The target was a MerR family transcriptional regulator from Actinomycetes.

Target sequence: MRAGLSIGEFATVTRLSVRTLRRYHEAGLLGPTAVDHFTGYRYYTSEQIPTAQVIQKLRQLDVPLAEVKSILASGDPEHRAEMIASHQGSIARRLMREPSRVNR

Starting minibinder sequence: MSEKQRRFNRRLRRYLRQTERLLERVKRRPKSPERRRALRDLIKVIEFIMIQYELAVRSGMVSRKEPEKPERIYEKIMRAFD

Predicted starting complex, target first:
């Protein structure tokens, strides 16, 4: 098997639609990274499958697409920790304020 | 391992412990729709942490040798639904 996957093949493997993959490409989130130098045809690689799965999971968590882009672009461990802290803090504050007869 | 990586690991462990403490508080609540919503919110926190951890591993920020505590906490939350 060659290293490259067509958009249709990548869509099948990742269980995404071709339309969704085009949207990810247009948004700069995920696009074909391999090029056939003879034909100029562009392909996805199997190494991109985990990234597609991450995008899918973040979208299932209702993370806005712009924020998904920021998460994927981050190489800075401090920025990544700040994103975790913000997300956890928001939910923690909500949970601490919910009424209960449990001793406060 | 760089100082930035060590700081990330320390912060991650702190957030995991905080999430686990929140879970223990939620588990003590009487069964209710509100309690179930709280458990779902904790799942979202853990899933977000698991995603961030996976991205850190892929970028070389951490090795996969770190304890996989996010998955353990995820399993504890899932058991609390019943």

All structures and binding effects described here were computed, and none was measured.

## Variant 1

Introducing F8→Y + L12→Y + P30→L into the binder greatly decreased its predicted affinity. Binder F8 had rested against target P77, R80, A81 and I84, while L12 and P30 only grazed the target. The variant could not be placed reliably, so the cause was unclear, and the starting design remained the baseline.

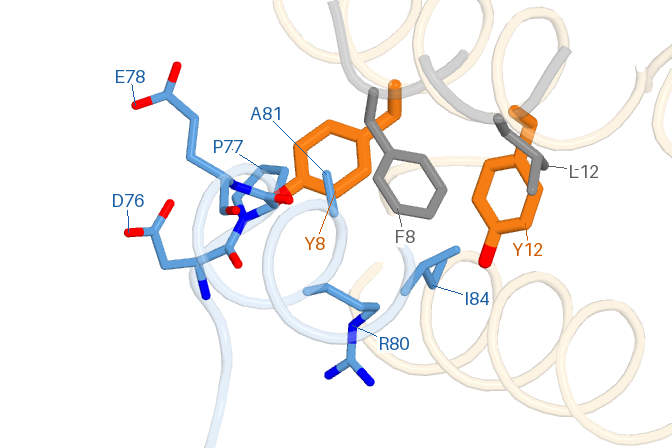
F8→Y + L12→Y laid onto the baseline pose near target P77, R80, A81 and I84, with old side chains gray, new ones orange and target residues blue. These views use one predicted model apiece and draw its polar contacts as dashes; the text follows the consensus of the predictions, so the two can differ.

## Variant 2

With F48→L + Q52→W, the binder's engagement was predicted to be severely impaired. In binder helix 2, the smaller leucine traded target L58, I71 and M83 for L61 and Q88. The bulky tryptophan lay against target A81 and I84 but lacked glutamine's hydrogen bond to target R80. Either change may have been costly.

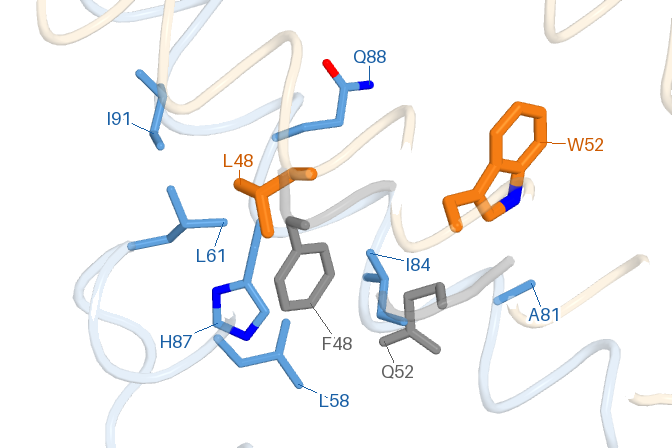
F48→L + Q52→W among target L58, L61, A81, I84 and H87.

## Variant 3

Judged against the baseline, R11→Q + E47→Y + R58→E conferred much weaker predicted binding. The three original side chains had touched target A81, touched L61 and hydrogen-bonded to T51, respectively. Two charges were removed and one reversed, but no dependable model emerged to show which mattered.

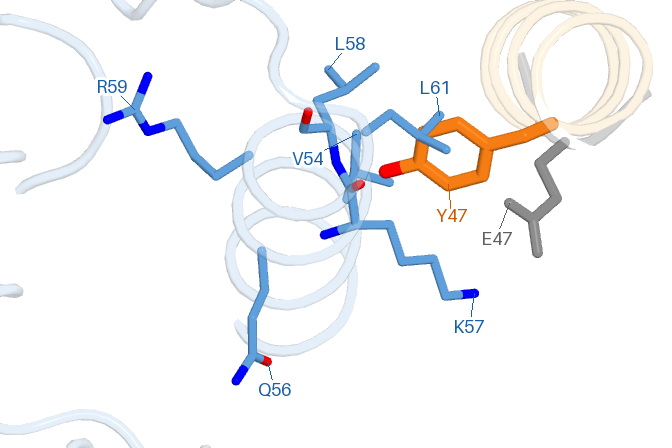
E47→Y superimposed on the baseline pose near target K57, L58 and L61.

## Variant 4

When R29→W + K44→L went into the binder, predicted affinity fell. Binder loop residue R29 had hydrogen-bonded to the backbone of target L95, whereas tryptophan leaned on target P99. Binder L44 kept lysine's contact with target L61. The missing bond, along with lost contacts to target V54 and T51, may have outweighed a new salt bridge from binder E47 to target K57.

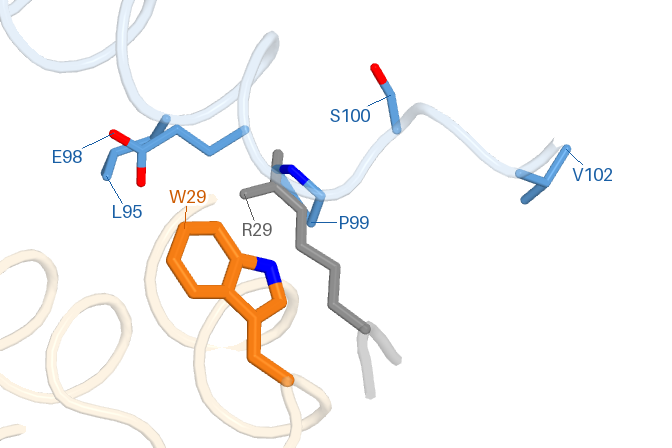
R29→W beside target L95 and P99.

## Variant 5

After F48→L + S59→D + R79→E, the complex was predicted to form more readily, and this variant became the baseline. Binder S59 had lacked a steady partner, but aspartate met target P77 and formed a salt bridge with target R80. Binder L48 sat against target L61, I84, H87 and Q88, while position 79, in helix 3, stayed off the interface. The new charge pair may have helped, although the whole binder also shifted and no mutation was tested alone.

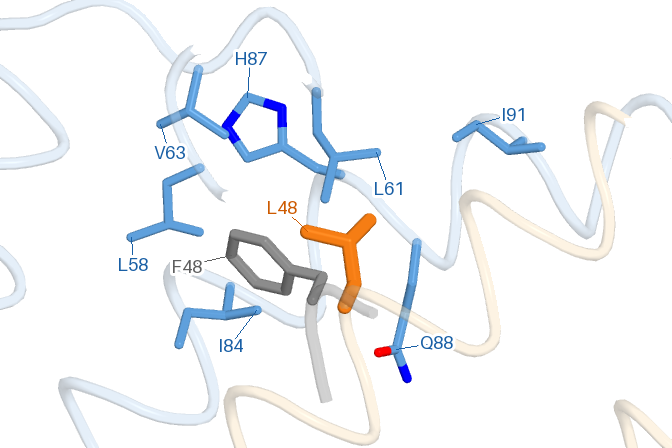
F48→L among target L61, I84, H87 and Q88.

## Variant 6

Introducing F8→M + R58→L increased predicted affinity, and both mutations were carried forward. In binder helix 1, the flexible methionine kept phenylalanine's contacts with target E78 and A81 and added P77. Binder position 58 exchanged a hydrogen bond to target T51 for nonpolar contact with target P50. Both side chains plausibly suited these proline surfaces, and binder R7 also regained a salt bridge to target E78.

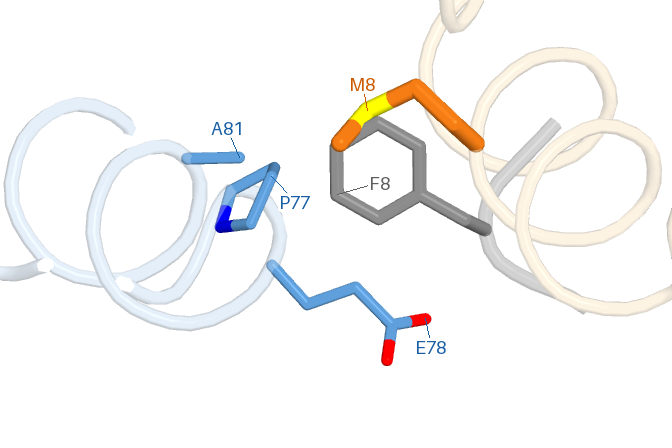
F8→M against target P77, E78 and A81.

## Variant 7

Once the binder took on R11→K + R37→A + E47→D, its modelled engagement was badly impaired. Lysine kept the charge of binder R11 but lost its salt bridge to target E82, perhaps through shorter reach. Binder D47 still touched target L61. Removing binder R37 should have relieved repulsion from target R104, but any benefit was outweighed.

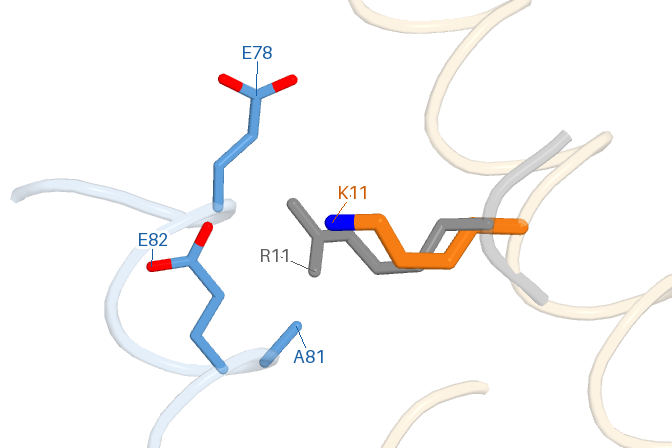
R11→K near target E78, A81 and E82.

## Variant 8

Compared with the baseline, R11→I + I51→W sharply diminished predicted binding. Binder R11 had paired with target E82, and binder I51 had nestled against target K57 and L58. Isoleucine cannot form a salt bridge, and tryptophan may have been too large, but the modelled complex was too uncertain to confirm either explanation.

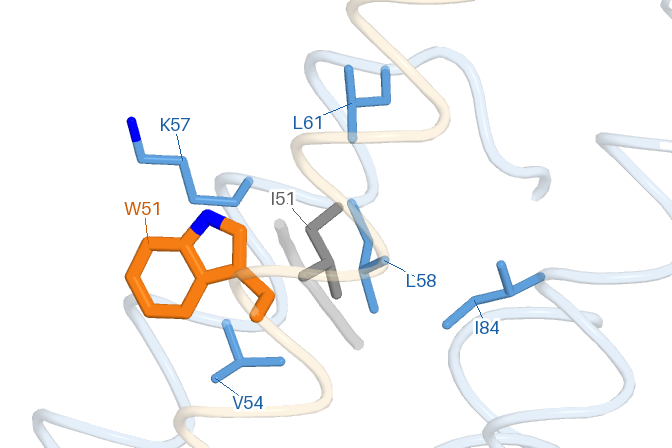
I51→W near target V54, K57, L58 and L61.

## Variant 9

With L22→V + L58→E in the binder, computed affinity fell steeply. The shorter valine touched target L95 and M96 instead of A92. Glutamate at binder position 58 scarcely reached target P50, where leucine had made steady contact. A charge probably suited that nonpolar spot poorly, though valine's weaker preference for helices could also have contributed.

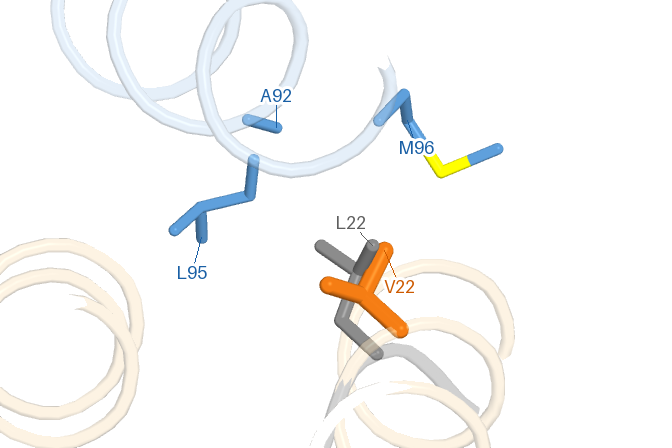
L22→V beside target A92, L95 and M96.

## Variant 10

After Y15→L + E34→Q + L42→I, the complex was expected to form far less readily. Binder Y15 had covered target A85 and Q88, whereas leucine only brushed Q88. Neutral glutamine gave up a salt bridge to target R104, and binder I42 largely withdrew from target L95. Binder M8 lost its contacts too, suggesting a broad loosening.

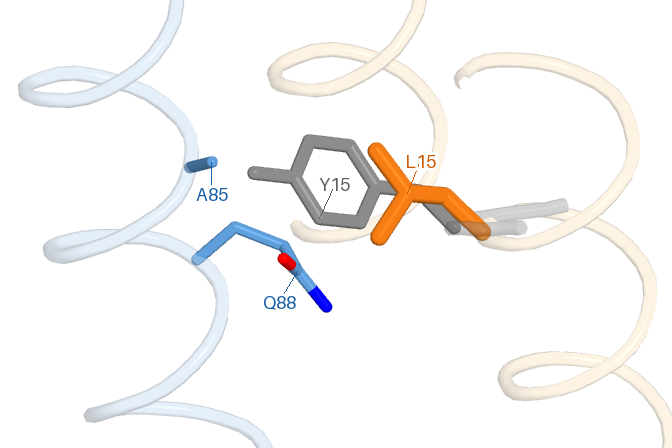
Y15→L beside target A85 and Q88.

## Variant 11

Introducing L48→F + D59→S increased predicted affinity, and these two reversions gave the new baseline. Phenylalanine kept leucine's contacts and extended to target L58 and V63. Serine stayed against target P77 without the salt bridge to R80, and binder Q52 gained contact with target A85. Fuller occupation of the largely hydrophobic pocket probably outweighed the lost charge pair, at least with binder M8, L58 and E79 present.

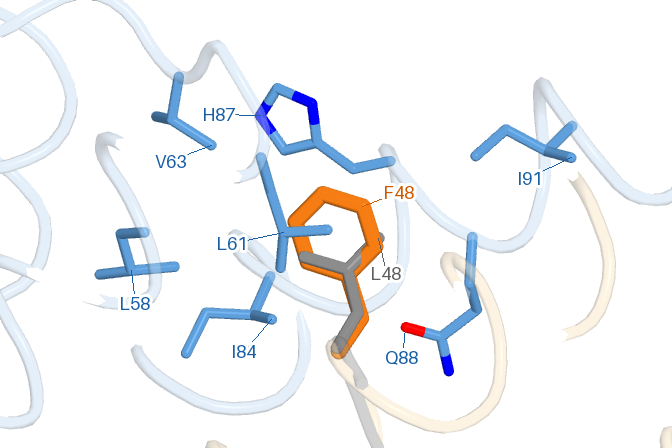
L48→F among target L58, L61, V63, I84, H87 and Q88.

## Variant 12

With R7→Y + L22→G, engagement was predicted to be strongly impaired. Tyrosine only skimmed target E78, where arginine had formed a salt bridge. Glycine left nothing to cover target A92 and M96 and may also have destabilized binder helix 1. Binder R11 lost its pairing with target E82 as well.

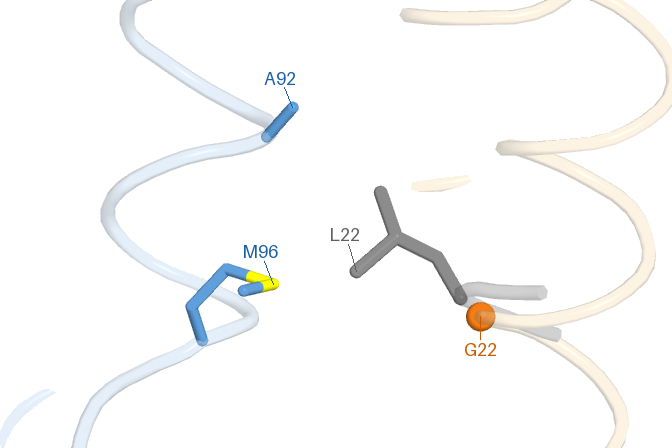
L22→G opposite target A92 and M96.

## Variant 13

Judged against the baseline, E34→P + F48→L conferred weaker predicted binding. Leucine fell short of target L58 and V63, consistent with the pocket preferring a ring in this background. Binder position 34 had no lasting target contact before or after, but proline could have disturbed helix 2.

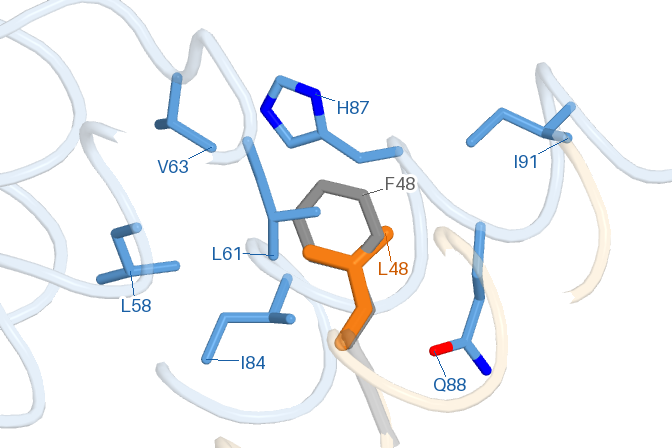
F48→L near target L58, L61, V63 and I84.

## Variant 14

When R11→W + R29→H went into the binder, predicted affinity dropped sharply. Binder R11 had bridged to target E78 and E82, and binder R29 had hydrogen-bonded to the backbone of target L95. No trustworthy arrangement was found, but neutral tryptophan presumably could not replace arginine at the acidic patch.

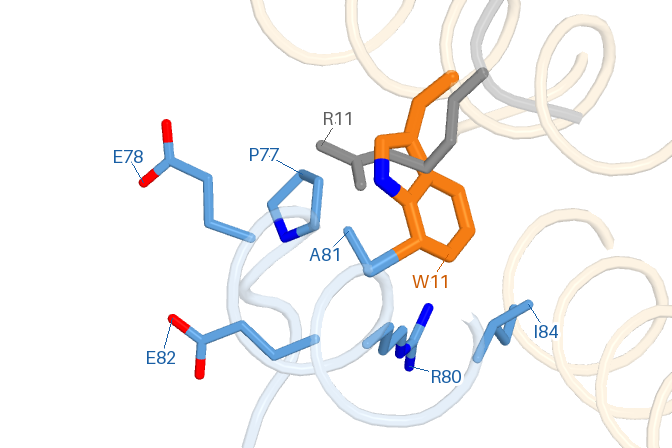
R11→W near target E78, A81 and E82.

## Variant 15

After E47→Y + F48→M + Q52→R, the complex was predicted to form much less readily. In the baseline, binder E47 touched target L61, binder F48 filled the neighbouring pocket, and binder Q52 hydrogen-bonded to target Q88 while lying along A81, I84 and A85. The variant's placement was too uncertain to separate these changes.

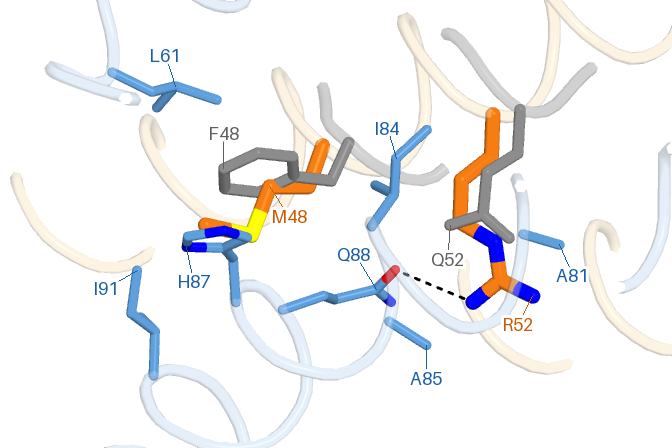
F48→M + Q52→R among target L61, A81, I84, A85 and Q88.

## Variant 16

Introducing R25→Q + I51→F + M61→L greatly decreased computed affinity. Binder R25 had lain against target M96, binder I51 against target K57 and L58, and binder M61 against target P77. As in variant 8, an aromatic ring at position 51 may have caused crowding, but there was no reliable structure to check.

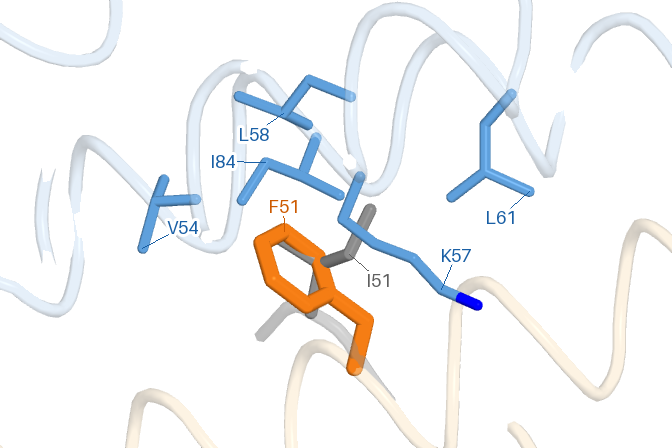
I51→F near target V54, K57, L58 and L61.

## Variant 17

Once the binder took on M8→Y + Y15→S, its predicted engagement was severely impaired. Binder Y8 retained methionine's contacts with target P77, E78 and A81. Binder S15 hydrogen-bonded to target Q88 but left A85, as did binder Q52. Together with variant 10, this suggested that position 15 benefited from a large ring.

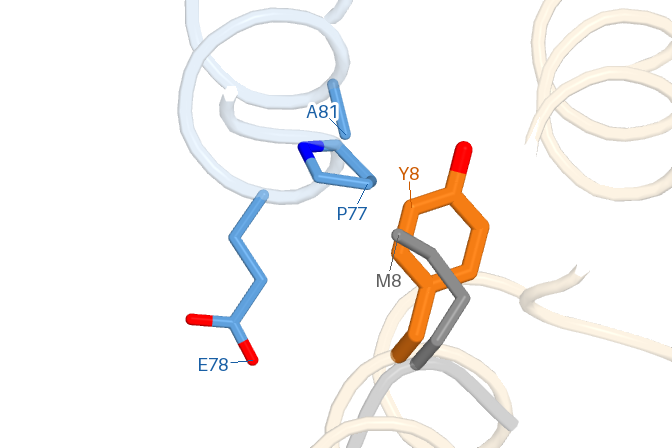
M8→Y against target P77, E78 and A81.

## Variant 18

Relative to the baseline, E47→S + F48→L + L58→F diminished predicted binding. Serine still touched target L61, but binder L48 again missed target L58 and V63. Phenylalanine at binder position 58 lost contact with target P50, so hydrophobicity alone seemed insufficient there.

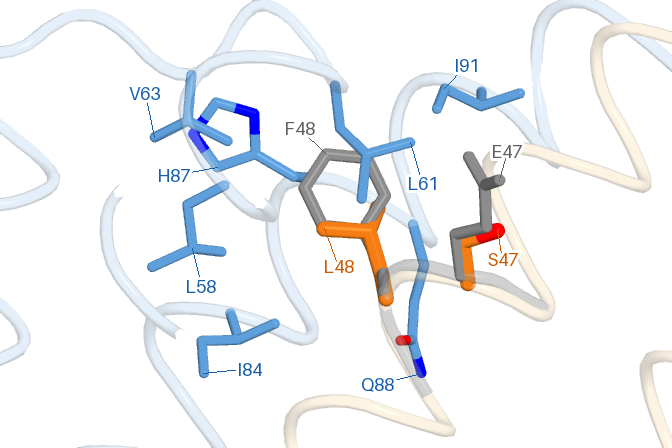
F48→L + E47→S near target L58, L61, V63 and I84.

## Variant 19

With E47→I + S59→L in the binder, predicted affinity fell steeply. Binder E47 had touched target L61, and binder S59 had touched target P77. Nonpolar replacements might have seemed suited to those partners, yet no convincing complex emerged, and the earlier contacts did not explain why.

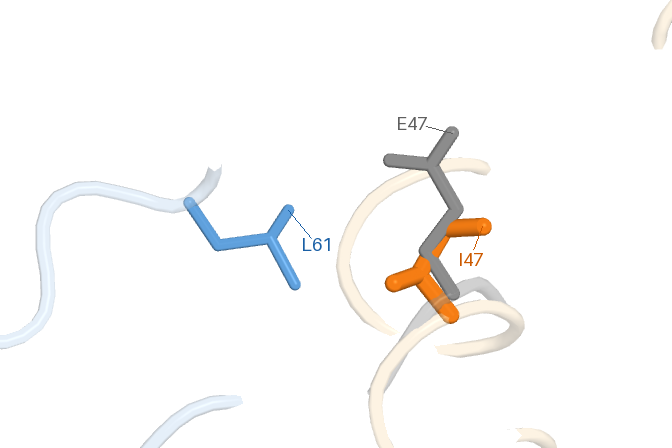
E47→I laid onto the baseline pose beside target L61.

## Final design

The best design was variant 11, with far better predicted binding than the start and a confidently modelled interface. Its net mutations were F8→M + R58→L + R79→E.

Final sequence: MSEKQRRMNRRLRRYLRQTERLLERVKRRPKSPERRRALRDLIKVIEFIMIQYELAVLSGMVSRKEPEKPERIYEKIMEAFD

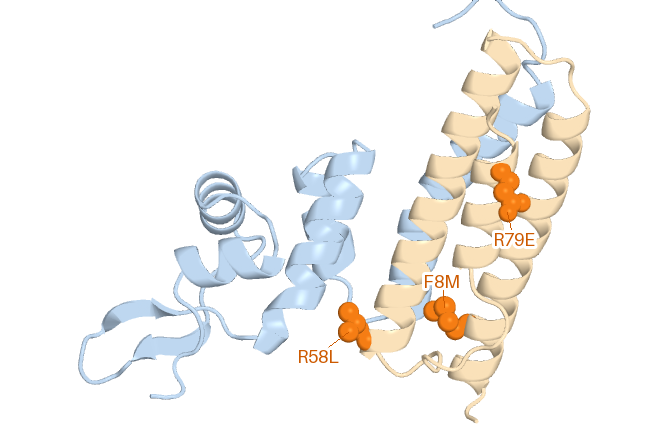
The whole final complex, with the target pale blue, the binder pale orange and side chains that differ from the start as orange spheres.

## What the target wanted

Mutations always came in groups, so preferences at single positions were inferences. On binder helix 2, the predictions favored phenylalanine at 48, reaching target L58, L61, V63 and I84, although leucine featured in one earlier improvement. They also favored aliphatic side chains at binder 51 and 58, facing target K57 and P50 respectively, and glutamine at 52, hydrogen-bonded to target Q88.

On binder helix 1, the predictions favored arginines at 7 and 11 for the acidic patch of target E78 and E82, methionine at 8 against target P77, tyrosine at 15 over target A85, and leucine at 22 against target A92 and M96. The best model also kept binder R29 bonded to the backbone of target L95, and binder D41 paired with target R94.

The predictions argued against replacing binder R11 or R29, shrinking 15 or 22, and putting aromatic bulk at 51 or glutamate at 58. Every variant that replaced binder E47 also had weaker predicted binding, though its contacts did not reveal why.